Fitting a minibinder to an archaeal ArsR regulator

A tryptophan on a β-strand is the landmark of this site, with helices and several charged side chains nearby. The target is an archaeal transcriptional regulator of the ArsR family, possibly just one domain of it, and the binder is a helical protein of 78 residues. Every structure and binding outcome here is a computer prediction, with nothing measured.

Target sequence: MKTLSDEEAEKFIMNILREKGKMKTGDVEKEMEKLGAKCPDESVRFLSMLRMKNKIKGKLSVEDKGWMWWI

Starting binder: NEKQRKILKTLIDKLEKIFEIVKKRVEERGGKGIEEFRDLQYSLRAIKYLAENPNFNFEEILENIAYAAKQEIKLLAQ

Modelled complex:
């Protein structure tokens, strides 16, 4: 398990969402673990940062009982 | 505006205090409701990060706070 830099973490998250589509925060963390990668901090921080940069979308979904993220 | 930011900070602080009570309750129940608790935790973290954005959407964040408060109540009622 390798802790990624901030820039690497954003790139890994973008690739996961690009390949697998819309998913919950916890699902992003699971996909990162499958790749042997780990954010240097919370994955929510990087998902929120990507959203603020308009690189991904994110919305609280009542139906899915949590935040969903997608490109 | 600064008034909106102060309101959000106050509400978020209250949500965090209640969150700690919810956490203790879930632990006392041997982890029943742990998936819902994790979703709540993620939601609170997202709310905090979004509220730090200089161009935050006040109505969106308020809606998220209301949802989180409902989830806290739901978990405390179990």
């Amino acid at each position: 398990m390798k802790t990624l830099s901030d820039e690497e973490a954003e790139k890994f998250i973008m690739n996961i969402l690009r390949e697998k589509g819309k998913m919950k925060t916890g699902d992003v963390e699971k996909e990162m673990e499958k790749l042997g990668a780990k954010c240097p901090d919370e994955s929510v921080r990087f998902l929120s940062m990507l959203r603020m940069k308009n690189k991904i979308k994110g919305k609280l979904s009542v139906e899915d009982k949590g935040w969903m993220w997608w490109i | 505006n600064e008034k909106q930011r102060k309101i959000l900070k106050t509400l978020i602080d209250k949500l965090e205090k209640i969150f700690e009570i919810v956490k203790k309750r879930v632990e006392e129940r041997g982890g029943k409701g742990i998936e819902e608790f994790r979703d709540l935790q993620y939601s609170l973290r997202a709310i905090k990060y979004l509220a730090e954005n200089p161009n935050f959407n006040f109505e969106e964040i308020l809606e998220n706070i209301a949802y989180a408060a409902k989830q806290e109540i739901k978990l405390l009622a179990q």

The binder meets the target with its second and third helices. Each variant is compared with the parent, meaning the best design so far.

Would Ser43 to Thr in the second helix, together with Glu60 to His in the third, be a step backward for this binder? Yes, predicted binding worsens. In the parent, Ser43 only grazes target Leu60 and Trp67, while Glu60 forms a salt bridge with target Arg51. The variant cannot be placed reliably, so its contacts are unknown. Losing the negative charge is a plausible cause, but the mutations are not tested separately. Both are dropped.

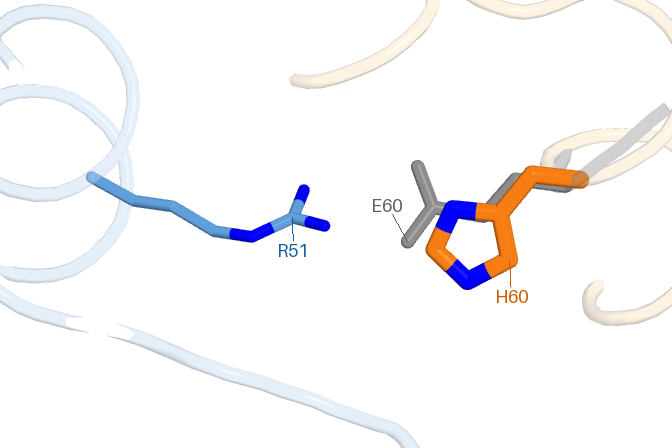
Glu60 to His near target Arg51, with the variant laid onto the parent's pose; in the close-ups, old side chains are gray, new ones orange and target residues blue. Only one of the repeated predictions is pictured each time, with dashes for its possible hydrogen bonds; the text goes by what most predictions agree on, which may be fewer bonds.

What happens to predicted affinity when Tyr42 to His is introduced into the binder's second helix? It rises. The tyrosine lies against target Thr25, Gly26, Glu29 and Val44 and hydrogen-bonds to Glu29, whereas histidine keeps only Thr25. Elsewhere, binder Tyr49 gains contact with target Glu42, and binder Asn64 loses its hydrogen bond to target Trp67. The smaller ring may let the helix settle more comfortably, though the contacts do not clearly explain the gain. This variant becomes the parent.

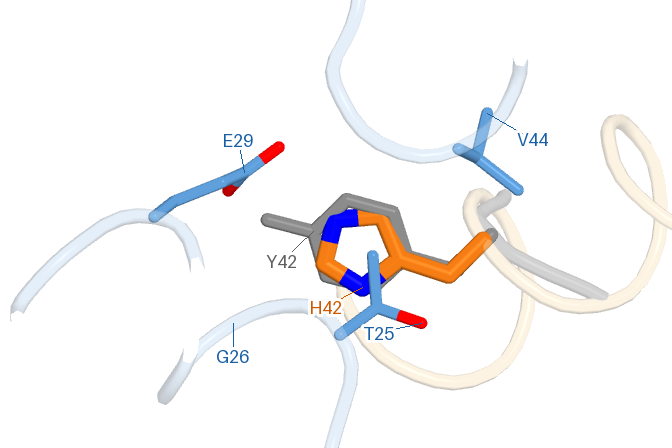
Tyr42 to His, with target Thr25, Gly26, Glu29 and Val44.

Is the variant with Asp39 to Met and Arg45 to His, both in the second helix, predicted to bind less well than the parent? Yes, far less well. Binder Asp39 pairs with target Lys24 and touches Lys65, while binder Arg45 rests on target Val44 and pairs with Glu42. The variant has no dependable modelled position. Giving up both charges probably removes attractions that orient the helix, though their shares are unknown. The parent stays.

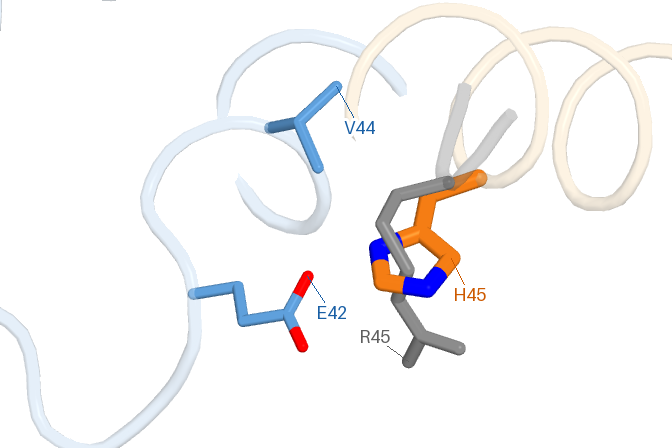
Arg45 to His, with target Glu42 and Val44.

Would Asn64 to Arg, in the third helix, set the binder back? Yes, predicted binding worsens sharply. The compact asparagine nestles against target Leu60 and Trp67, and with arginine the docking becomes uncertain. A long, positive side chain may be too large for this spot, and target Arg51 nearby could repel it. Asn64 is retained.

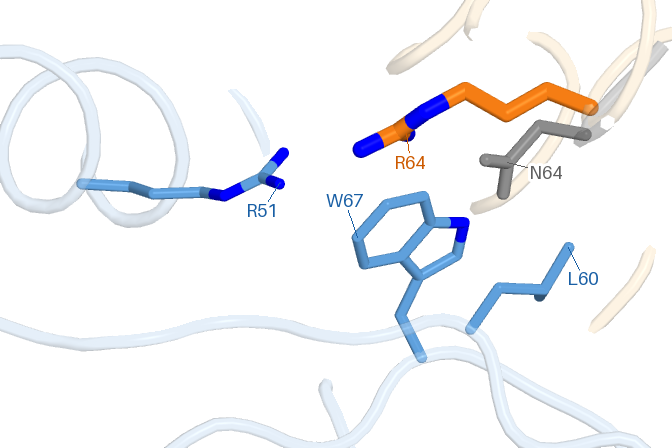
Asn64 to Arg, with target Arg51, Leu60 and Trp67.

What happens to computed affinity with Ala46 to Thr in the second helix and Asn53 to Asp in the following loop? It rises. Alanine touches target Trp67, and threonine reaches Trp69 as well. Binder residue 53 lies against target Met52 before and after. Binder His42 now hydrogen-bonds to target Glu29 and binder Asn64 regains its bond to Trp67, while binder Arg45 and Tyr49 lose interactions with target Glu42. Fuller coverage of the tryptophans is an appealing explanation, but the credit belongs to the pair. Both mutations carry forward.

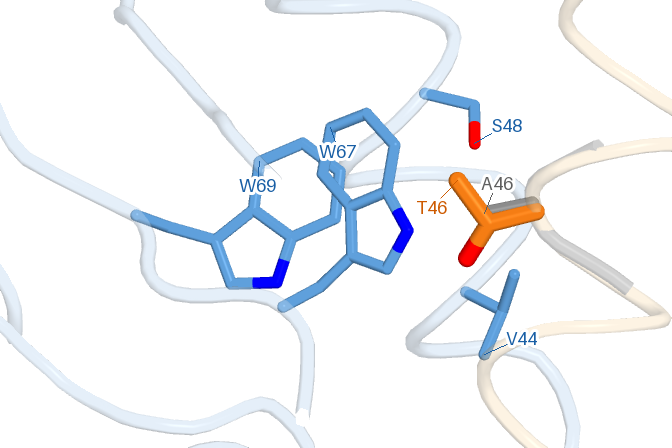
Ala46 to Thr, with target Val44, Ser48, Trp67 and Trp69.

Does the Asp39 to Lys variant bind less well than the parent in the prediction? Yes, less well. The salt bridge to target Lys24 gives way to a positive charge close to that same lysine, and the new side chain also touches target Lys65. Binder His42 loses its packing against target Glu29. This single mutation suggests that the lysine-rich patch prefers an acidic partner, and Asp39 stays.

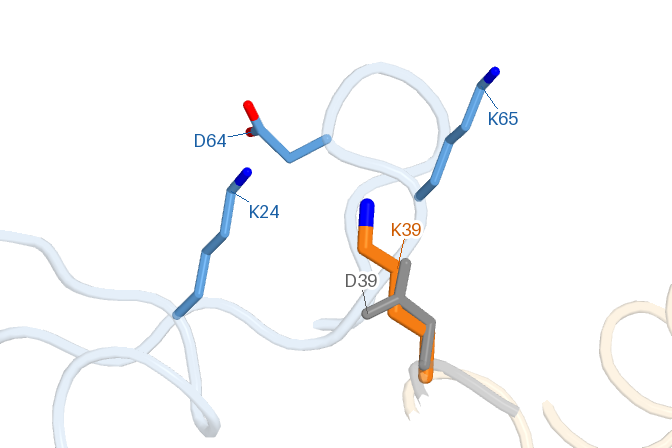
Asp39 to Lys, with target Lys24, Asp64 and Lys65.

Would Arg38 to Met with Asp39 to His, neighbors in the second helix, be a step backward? Yes, a large one in predicted binding. Binder residue 38 has no lasting target contact in either form. His39 merely brushes target Lys24 and Lys65, leaving the salt bridge unreplaced. Binder His42 loses its hold on target Glu29, although binder Arg45 and Tyr49 recover their bonds to target Glu42. The result again fits a need for acid at position 39, but Met38 may contribute. Neither is kept.

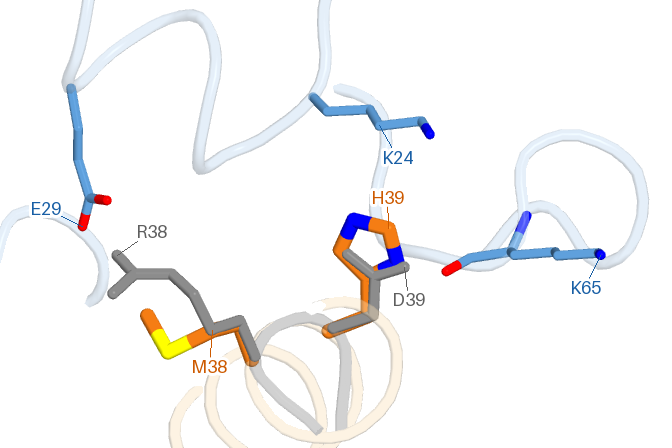
Asp39 to His and Arg38 to Met, with target Lys24, Glu29 and Lys65.

How does predicted affinity respond to Arg45 to Trp in the second helix and Tyr67 to Val in the third? It falls steeply. The new tryptophan keeps arginine's contact with target Val44 and adds Asp41, but offers that acid no positive charge. Valine touches target Leu60 and Val62 as tyrosine does, presumably covering them less fully. Binder Lys74 also comes close to the like-charged target Lys65. Either mutation could be responsible, and both are discarded.

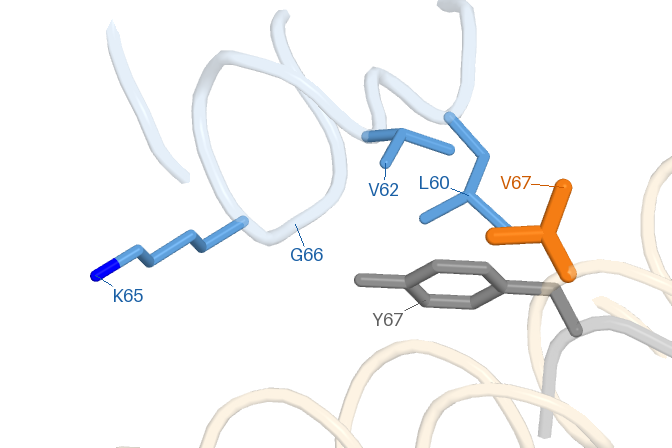
Tyr67 to Val, with target Leu60, Val62, Lys65 and Gly66.

Is the Leu50 to Ser variant, altered in the second helix, expected to bind less well than the parent? No, about as well. Leucine leans on target Trp67, while the short, polar serine only skims target Arg51. Binder Asn64 also loses its hydrogen bond to Trp67. The contacts do not explain why these losses cost so little. With no gain to carry forward, Leu50 remains.

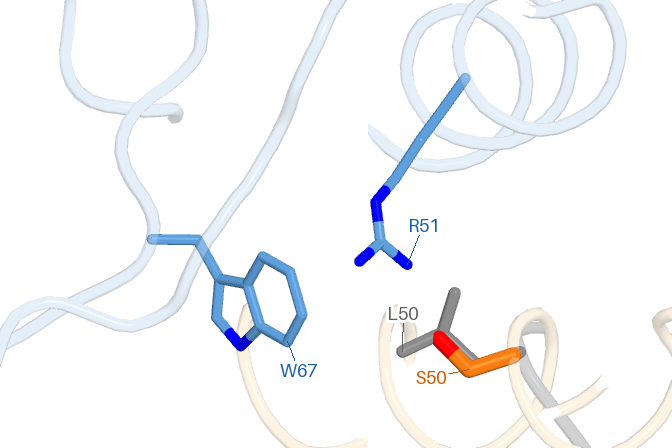
Leu50 to Ser, with target Arg51 and Trp67.

Would Asp39 to Ser combined with Glu60 to Arg be a step backward? Yes, predicted binding becomes much worse. These binder acids pair with target Lys24 and Arg51, respectively. Serine removes one charge and arginine reverses the other, and no trustworthy arrangement of the complex emerges. Lost attraction and added repulsion are likely reasons, though they cannot be separated here. The parent keeps both acids.

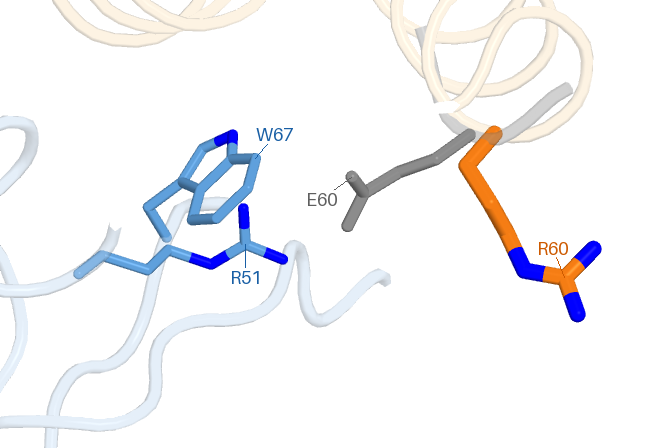
Glu60 to Arg near target Arg51 and Trp67, with the variant laid onto the parent's pose.

What happens to modelled affinity when Arg45 to Phe and Thr46 to Val enter the second helix together? It falls. Phenylalanine keeps the contact with target Val44 and adds Asp41. Valine, shaped like threonine but lacking its hydroxyl, still touches target Trp67 and Trp69. As with tryptophan at binder position 45, an uncharged ring beside an acid may be a poor trade for arginine, but the lost hydroxyl could matter too. The parent is unchanged.

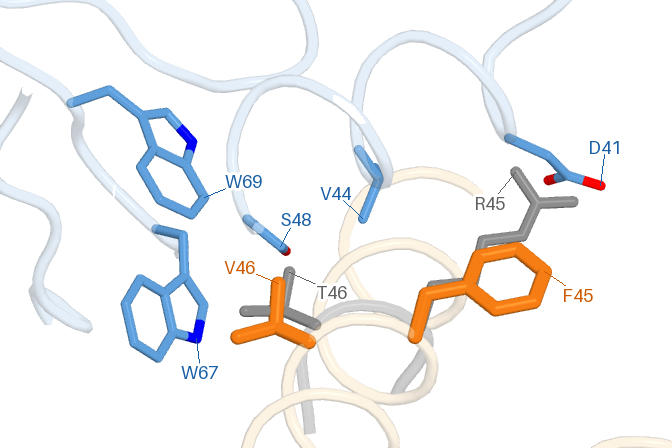
Thr46 to Val and Arg45 to Phe, with target Asp41, Val44, Ser48, Trp67 and Trp69.

Is the Ala68 to Leu variant, altered in the third helix, predicted to bind less well than the parent? No, it is predicted to bind better. Neither side chain makes steady contact with the target. However, binder Leu50 now reaches target Arg51 and Met52, while binder Asn64 loses its packing against target Trp67. The effect appears indirect, perhaps through a shift in how the binder's helices sit together. This variant becomes the parent.

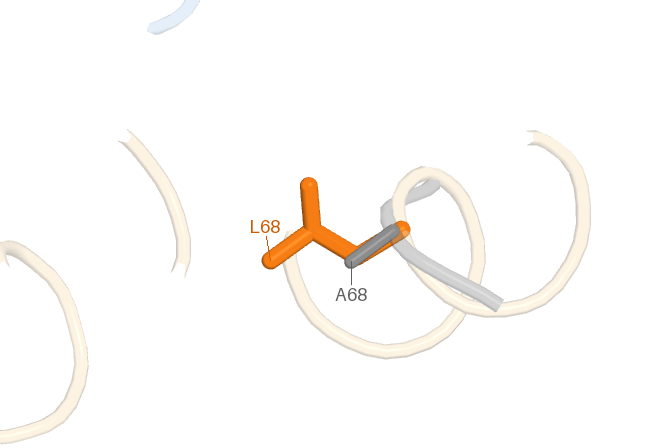
Ala68 to Leu, with no target residue near enough to draw.

Would Leu50 to Ser be a step backward in this new parent? Yes, predicted binding worsens. Leucine here touches target Arg51, Met52 and Trp67, and serine exchanges that packing for a hydrogen bond to Arg51. The same mutation made little difference when leucine touched only Trp67, so its cost seems to depend on how much the leucine is doing. Leu50 stays.

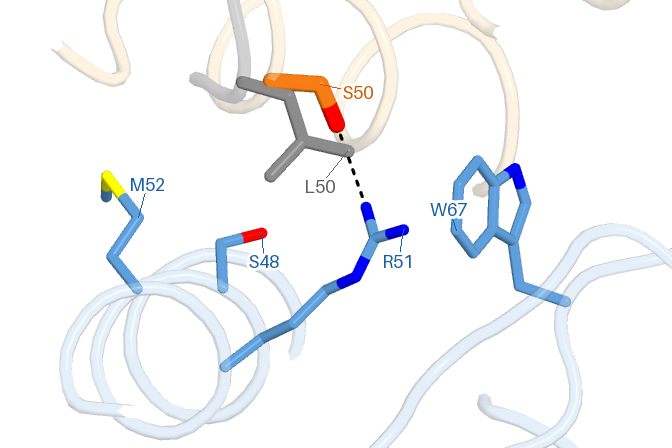
Leu50 to Ser, with target Ser48, Arg51, Met52 and Trp67.

What happens to predicted affinity when Asn57 to Asp is introduced into the loop before the third helix? It holds about steady. Neither residue has a lasting target contact, so the added negative charge apparently finds no partner. The mutation is not kept.

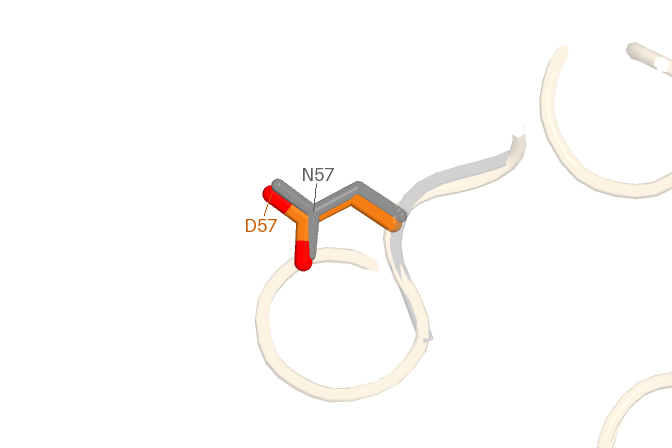
Asn57 to Asp, with no target residue near enough to draw.

Does the Ile73 to Lys variant, altered in the third helix, bind less well than the parent in the prediction? No, roughly as well. A greasy side chain becomes a charged one, but neither engages the target, which probably explains the indifference. The parent keeps Ile73.

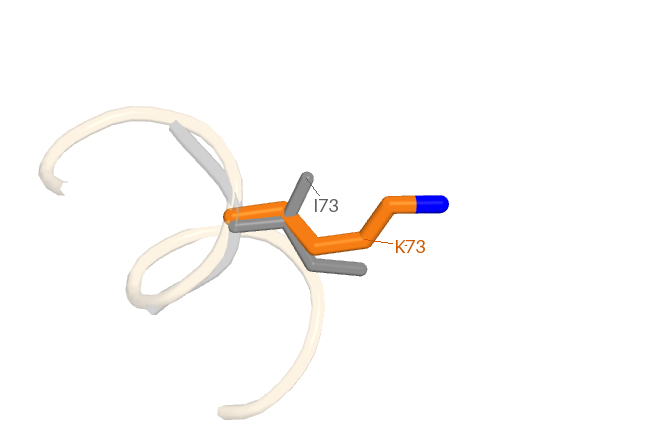
Ile73 to Lys, with no target residue near enough to draw.

Would Gln4 to Glu in the first helix, with Ser43 to Leu in the second, be a step backward? No, predicted binding takes a step forward. Binder residue 4 makes no steady target contact in either form. Ser43 lightly touches target Leu60, Gly66 and Trp67, and leucine likewise only brushes Leu60 and Trp67. Binder Asn64 regains its packing against Trp67, while binder Leu50 loses target Arg51 and Met52. Leucine may suit these nonpolar surroundings, but the contacts give no clear explanation and neither mutation is isolated. Both are kept.

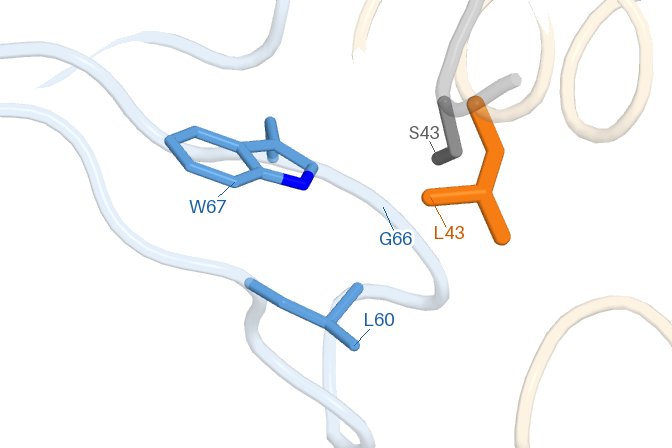
Ser43 to Leu, with target Leu60, Gly66 and Trp67.

This variant is the best overall, with a confidently modelled interface and far better predicted binding than the start. It carries Gln4 to Glu, Tyr42 to His, Ser43 to Leu, Ala46 to Thr, Asn53 to Asp and Ala68 to Leu.

Final binder: NEKERKILKTLIDKLEKIFEIVKKRVEERGGKGIEEFRDLQHLLRTIKYLAEDPNFNFEEILENIAYLAKQEIKLLAQ

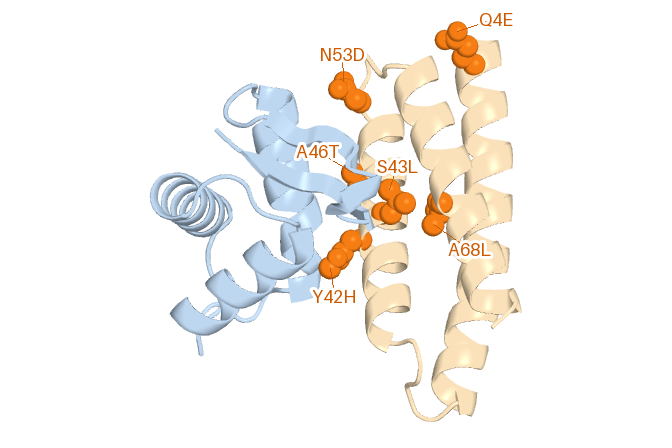
The whole final complex, with the target pale blue, the binder pale orange and side chains that differ from the start as orange spheres.

The predictions favor a binder that covers the target's tryptophans with modest side chains. Binder Thr46 spans target Trp67 and Trp69, Leu50 adds nonpolar contact with Trp67, and Asn64 both touches and hydrogen-bonds to it. Farther out, binder Tyr67 covers target Leu60 and Val62, Tyr49 lies along target Val44, Arg45 and Ser48, and Asp53 meets target Met52, though none of these is varied alone. Histidine is preferred to tyrosine at binder position 42, facing target Thr25 and Glu29. Leucine is preferred to alanine at position 68, despite lying outside the interface.

Around this center, the predictions favor matched charges: binder Asp39 for target Lys24, binder Glu60 for target Arg51, and binder Arg45 for the target's acids, pairing with Asp41 in the final complex. Every variant that replaces one of these fares worse, though only position 39 is tested alone. The changes to avoid, on these predictions, are removing or reversing those charges, putting arginine at position 64, and shrinking Leu50 to serine when it is well packed against the target.